The target was a DUF4402 domain-containing protein.

Target sequence: MVLKAKWTLSDLSPHLWAFASLTIFWSGQAAAQTAGSTHGVANAEVVAPIRAVPLADLSFGGISVDQGGAGEVRVDSSGSTVEYLQAAKPQCGGMQECAPHPARFAVFGAADQTYAVSLPSQIVAYGRRTGRGLDVSGLEMRSINAPSQSSGGRLDGAGQDTFFVGGILSVPAGTQSDAFTAELPVTVFYN

Starting minibinder: MRYRADFILVEHDDRLYAAVEIFDADTDAFIEARLLAEAPATPENRRRLEALLRREYERYRRQ

This is the structural model for those sequences.
Amino acid sequence: MVLKAKWTLSDLSPHLWAFASLTIFWSGQAAAQTAGSTHGVANAEVVAPIRAVPLADLSFGGISVDQGGAGEVRVDSSGSTVEYLQAAKPQCGGMQECAPHPARFAVFGAADQTYAVSLPSQIVAYGRRTGRGLDVSGLEMRSINAPSQSSGGRLDGAGQDTFFVGGILSVPAGTQSDAFTAELPVTVFYN
Amino acid sequence: MRYRADFILVEHDDRLYAAVEIFDADTDAFIEARLLAEAPATPENRRRLEALLRREYERYRRQ
Repeated sequence: MVLKAKWTLSDLSPHLWAFASLTIFWSGQAAAQTAGSTHGVANAEVVAPIRAVPLADLSFGGISVDQGGAGEVRVDSSGSTVEYLQAAKPQCGGMQECAPHPARFAVFGAADQTYAVSLPSQIVAYGRRTGRGLDVSGLEMRSINAPSQSSGGRLDGAGQDTFFVGGILSVPAGTQSDAFTAELPVTVFYN
Repeated sequence: MRYRADFILVEHDDRLYAAVEIFDADTDAFIEARLLAEAPATPENRRRLEALLRREYERYRRQ
């Protein structure tokens, strides 16, 4: 469940936007017991665990196929380009958030470290109304901190990054108009 | 530049992540997400993180 509250900061500069409350970082420290101790004296090397947290699913938005033909919808990882190919057309029946967008993930871990992302080769997007499953291929990512990296990114000085994942939806002939989204399993690892 | 902030709670792999997402208020383009807190996904922790998010939201509102 996502709890959101929305406000517009019409006159604030970036320098005035401060998060004075700092994150409560809950890292478990793994302890290795040396021989002979009974009271939990432990030596541990602590590396902040890396985790990717999904913020948005991959959405292809509302789609119809023109003249009953097949088509494709491509959402790129930059979020600025959506292509409707062949018979695919956008269909947004006045609904909010019917626009396509890439998947978005927040990454948290050790400051200034690079990381890799494992993406599946193919996933299924489901129609919100019909439940129809359509194939998604061509998954590709872009990290904000390291946009030239095709399979990973870099954590900044606060131990954070964001990456996006785009893909290509195959829309067969005869597909009923619907809005298609896909949950995307990813795995991240330090390099 | 004008910013819009969304304060969110996300449950993933039996953990809760309280975060803020920053968008450009004019274009709605995503700028960044920042982690505020994380905890195991229990009802007690959900209540605690929701309260944290409401406090941070009110603090942001006053700016």

All structures and effects described here were computed, and none was measured by experiment.

The first step changed the binder's glutamate 50 to serine and arginine 59 to lysine. These helix residues had only grazed the target's Met1 and Phe19, respectively. In the computational screen, the pair was predicted to weaken binding, and the starting design remained the incumbent. Neither new residue held a lasting contact, and the binder shifted on the target. Such faint original contacts did little to explain the loss.

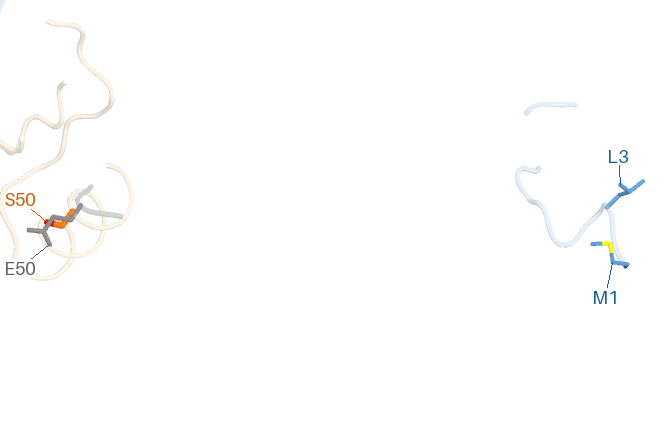
Glutamate 50 to serine near target Met1 and Leu3, with the old side chain gray, the new one orange and target residues blue. Throughout, dashed lines are the polar contacts of just the one model drawn; a bond that most other predictions lack is treated as absent in the text.

The second step changed alanine 33 to valine and leucine 36 to phenylalanine in the binder's third strand. Ala33 had brushed target Leu55, Ala106, Gln160 and Thr162, and Leu36 had brushed Thr23 and Ile24. Predicted binding went up sharply, and both substitutions were kept. Val33 packed against target Leu55 and Ala106, whereas Phe36 found no steady partner. Valine probably filled a hydrophobic space that alanine could hardly reach, although neither substitution was tested alone.

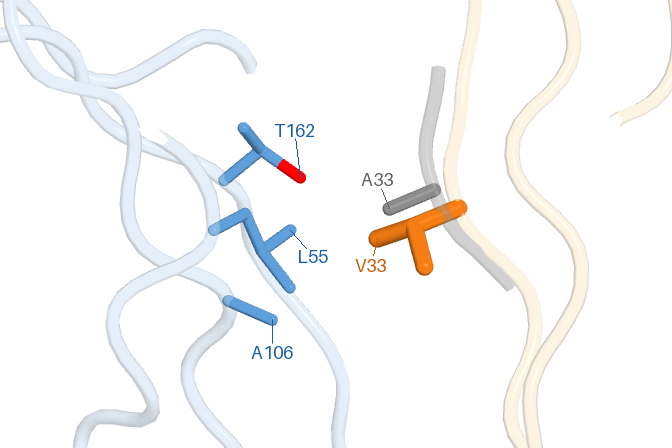
Alanine 33 to valine, with target Leu55, Ala106 and Thr162.

The third step changed alanine 19 to leucine, at a second-strand position with no stable target contact. Benchmarked against the incumbent, the variant ranked higher for predicted binding and replaced it. Leu19 only skimmed target Leu55, but the binder's Val20 and Arg34 now packed against target Trp17, and its Glu21 took over from Val33 against Leu55. The larger side chain may have worked indirectly, by settling its neighbors.

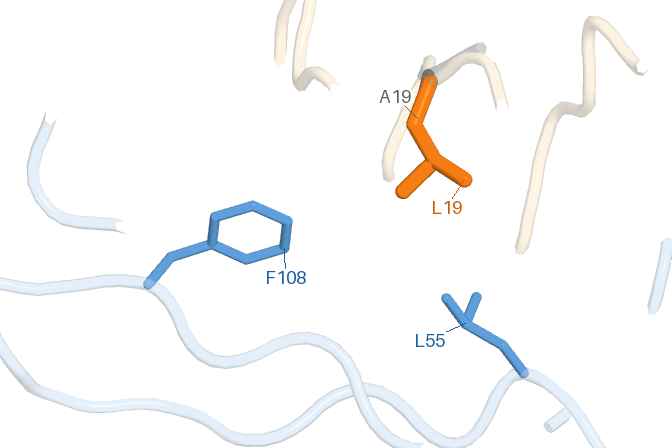
Alanine 19 to leucine, with target Leu55 and Phe108.

The fourth step changed phenylalanine 7 to tyrosine and glutamate 11 to arginine in the binder's first strand. Phe7 had made a backbone hydrogen bond with target Trp7 and lain against Trp7 and Leu9, while Glu11 had grazed target Met1 and Val2. The variant's modelled affinity appeared lower than the incumbent's. The binder moved, Tyr7 kept only light contacts and Arg11 had none that lasted. Either substitution could have disturbed the strand pairing between the proteins.

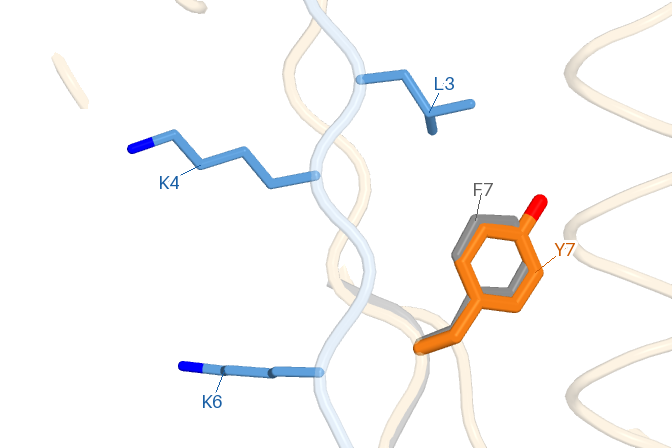
Phenylalanine 7 to tyrosine near target Leu3, Lys4 and Lys6, with the old binder laid onto the new pose.

The fifth step changed methionine 1 to isoleucine and valine 10 to phenylalanine. The binder's terminal Met1 had brushed target Pro14, and first-strand Val10 had rested on target Val53. The screen predicted much weaker binding, and both were dropped. Ile1 still brushed Pro14, while Phe10 lay against target Met1, Leu3 and Leu55. The ring may have been too bulky for the valine's site, though its effect was not isolated.

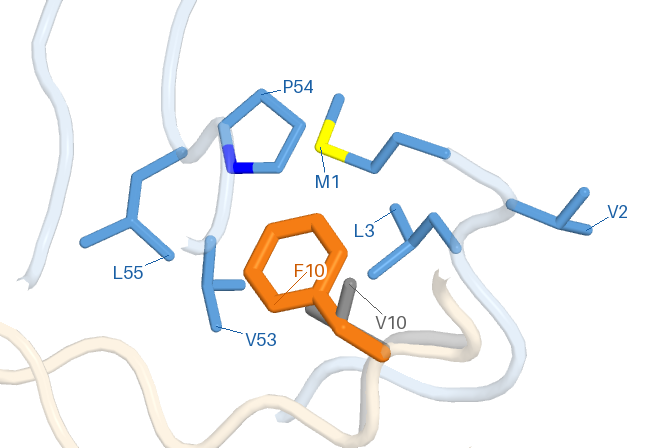
Valine 10 to phenylalanine, with target Met1, Leu3, Val53 and Leu55.

The sixth step changed arginine 34 to glycine in the third strand. Arg34 had packed against target Trp17, Ser21 and Ile24 and hydrogen-bonded to Ser21. Predicted binding stayed about level, so arginine remained. Gly34 merely grazed target Gln160. The arginine's contacts apparently added little net benefit, perhaps because immobilizing a long, flexible side chain has its own cost.

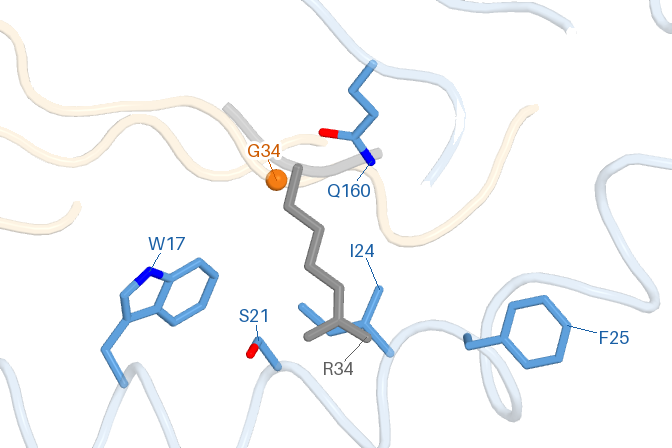
Arginine 34 to glycine, with target Trp17, Ser21, Ile24 and Gln160.

The seventh step changed alanine 5 to proline and isoleucine 31 to valine. First-strand Ala5 had shared a backbone hydrogen bond with target Leu9, and third-strand Ile31 had no regular target partner. The variant ranked roughly equal to the incumbent for predicted binding and was not adopted. Neither new residue held the target, and the pose moved. Proline lacks an amide hydrogen and pairs poorly in strands, so the result suggested that this end of the pairing had some freedom.

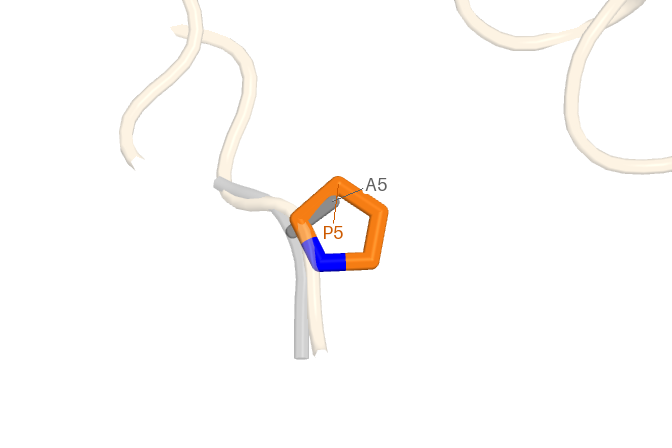
Alanine 5 to proline, with the old binder laid onto the new pose and no target residue close enough to draw.

The eighth step changed glutamate 11 to asparagine, at the first-strand position that lightly touched target Met1 and Val2. Computed affinity seemed lower than the incumbent's, and glutamate stayed. Asn11 made no persistent contact, and the binder shifted. Both replacements tried here removed a negative charge, so attraction to the nearby target Lys4 may have helped to position the strand.

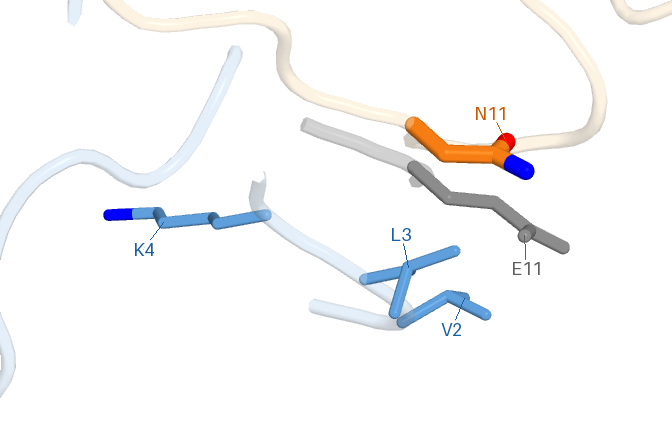
Glutamate 11 to asparagine, with target Val2, Leu3 and Lys4.

The ninth step changed tyrosine 57 to glutamate in the helix, where the ring had leaned on target Trp7 and Leu9. The screen predicted essentially unchanged binding, and the incumbent stood. Glu57 had no steady contact, the pose shifted, and binder Arg2 lost its salt bridge to target Asp11. The contacts did not explain why these losses were tolerated.

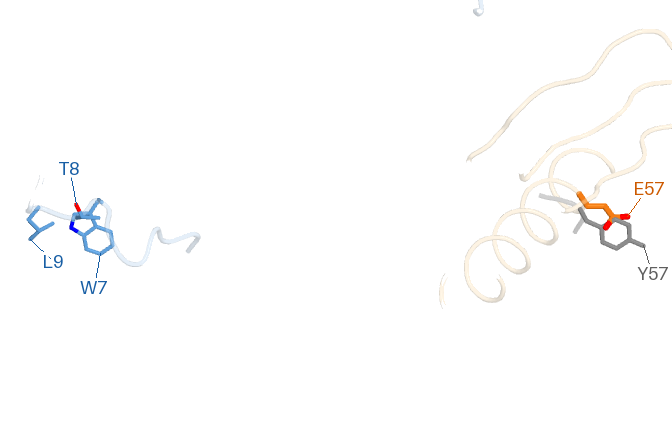
Tyrosine 57 to glutamate, with target Trp7, Thr8 and Leu9.

The tenth step changed phenylalanine 30 to tyrosine and arginine 48 to glutamate. Phe30, in a loop, had nestled against target Arg104, Ile144, Thr162 and Phe164, while Arg48, in the helix, had no lasting target contact. Predicted binding rose, and this variant became the incumbent. Tyr30 kept the ring's packing and added a hydrogen bond to Thr162. Binder Val33 also reached target Phe108, and the backbone of binder Leu35 bonded to target Gln160. The hydroxyl plausibly suited this partly polar patch, but Glu48, despite making no steady contact, could have contributed through charge.

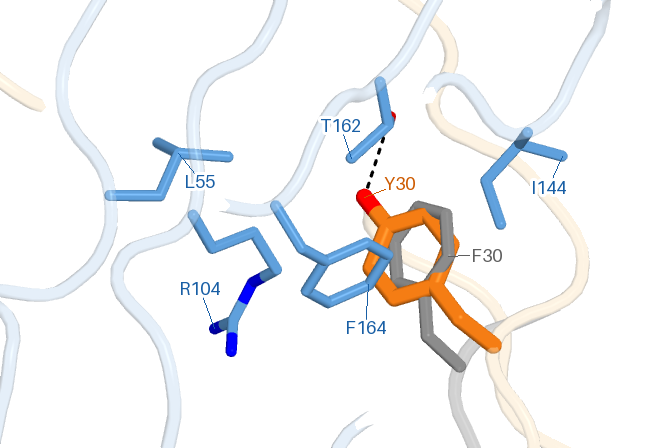
Phenylalanine 30 to tyrosine, with target Arg104, Ile144, Thr162 and Phe164.

The eleventh step changed tyrosine 3 to valine and glutamate 21 to methionine. First-strand Tyr3 had covered target Leu12, Pro14 and Trp17, pairing its backbone with Leu12. Second-strand Glu21 had packed against target Leu55 and formed a salt bridge with Arg104. Against the incumbent, the variant ranked lower for predicted binding. In a shifted pose, Val3 lost the packing and paired with target Asp11, while Met21 kept only Leu55. Losing the ring, the charge or both probably accounted for the decline.

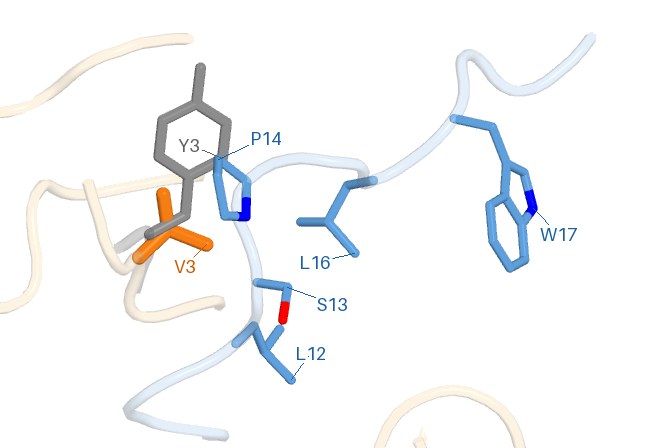
Tyrosine 3 to valine, with target Leu12, Pro14 and Trp17.

The twelfth step changed arginine 4 to tyrosine in the first strand and glutamate 50 to tryptophan in the helix. The old residues had rested on target Thr8 and Ala5, respectively. Expected affinity appeared lower, and neither substitution was kept. Tyr4 met target Ser10 and Trp50 spread over target Ala5 and Trp7, but binder Leu9 lost its backbone hydrogen bond and packing with target Lys4. The added bulk may have loosened the strand pairing.

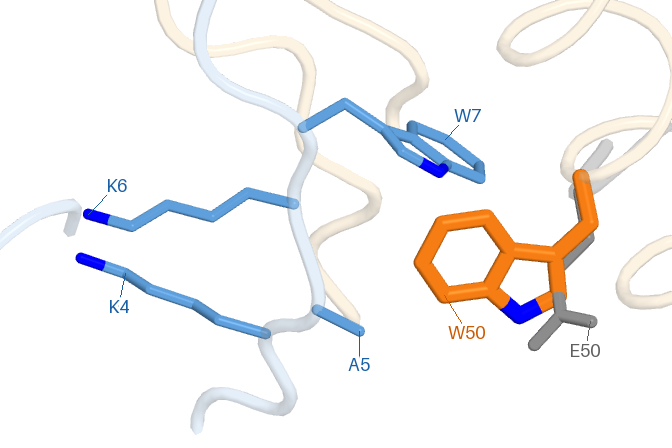
Glutamate 50 to tryptophan, with target Lys4, Ala5, Lys6 and Trp7.

The thirteenth step changed glutamate 21 to aspartate and leucine 35 to tyrosine. Glu21 had engaged target Leu55 and Arg104, and third-strand Leu35 had engaged target Phe108 and Gln160. The screen predicted far weaker binding, so the incumbent held. Asp21 kept the salt bridge but lost Leu55, and Tyr35 kept Phe108 but lost the backbone bond to Gln160. Binder Glu11 also lost a salt bridge to target Lys4. Side-chain length and shape seemed to matter, although the two effects could not be separated.

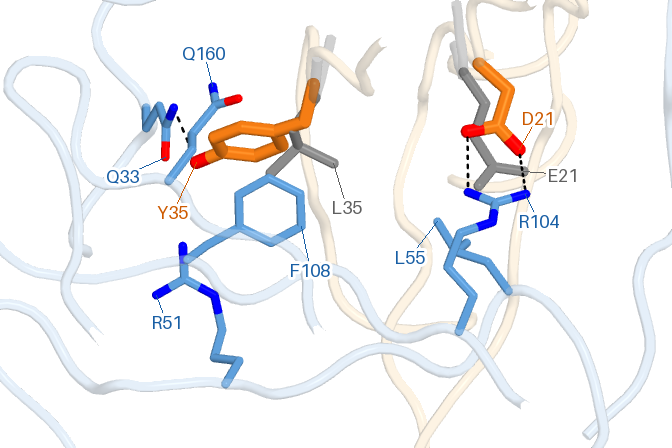
Leucine 35 to tyrosine and glutamate 21 to aspartate, with target Leu55, Arg104, Phe108 and Gln160.

The fourteenth step changed tyrosine 3 to phenylalanine and phenylalanine 23 to isoleucine. Tyr3 had lain against target Leu12, Pro14 and Trp17, and second-strand Phe23 had grazed target Arg104. Predicted binding stayed about where it was, and the incumbent was retained. Phe3 reproduced the tyrosine's contacts, suggesting that the hydroxyl was dispensable, and Ile23 had no steady partner. Binder Tyr30 moved its hydrogen bond from target Thr162 to Arg104.

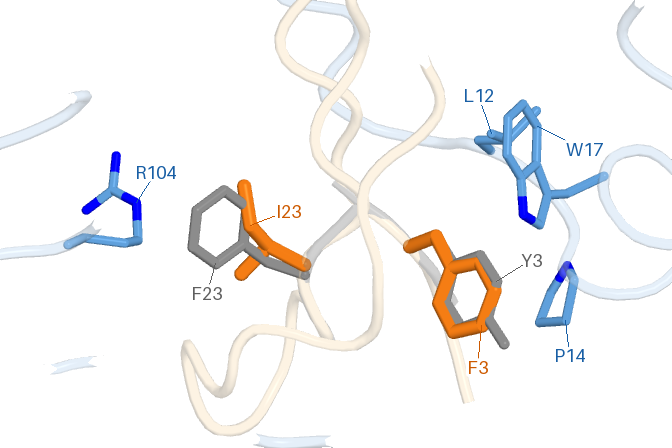
Tyrosine 3 to phenylalanine and phenylalanine 23 to isoleucine, with target Leu12, Pro14, Trp17 and Arg104.

The fifteenth step changed tyrosine 30 to leucine, at the loop position that had packed against target Arg104, Ile144, Thr162 and Phe164 and hydrogen-bonded to Thr162. Benchmarked against the incumbent, the variant ranked far lower for predicted binding. Leu30 retained only the packing with Thr162 and Phe164, and binder Val33 lost target Ala106 and Phe108. A broad, flat ring apparently spanned this patch in a way that leucine could not.

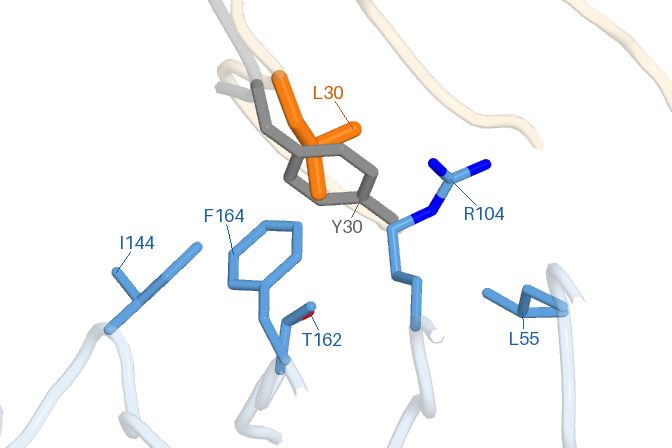
Tyrosine 30 to leucine, with target Arg104, Ile144, Thr162 and Phe164.

The best design came from the tenth step and carried Leu19, Tyr30, Val33, Phe36 and Glu48. Its interface was modelled with confidence, and it was predicted to bind far better than the start.

Final sequence: MRYRADFILVEHDDRLYALVEIFDADTDAYIEVRLFAEAPATPENRRELEALLRREYERYRRQ

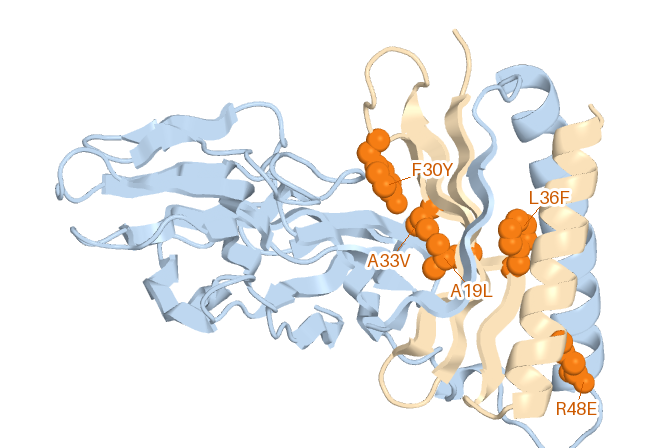
The final complex, with the target pale blue, the binder pale orange and side chains that differ from the start as orange spheres.

The predictions favored an aromatic ring at binder position 30, against target Arg104, Ile144, Thr162 and Phe164, and leucine over alanine at 19. Paired substitutions more tentatively supported valine at 33 and leucine at 35 on the target's Ala106 and Phe108 surface, glutamate at 21 reaching target Leu55 and Arg104, and an aromatic at 3 over target Pro14 and Trp17.

They also favored pairing the binder's first strand with the target's N-terminal strand, with glutamate at 11 beside target Lys4. Binder positions 5, 23, 31, 34 and 57 tolerated the changes tried. The clearest things to avoid were leucine at 30 and loss of the charge at 11. Larger aromatics at 10, 35 and 50 also deserved caution, although each was tested only alongside another substitution.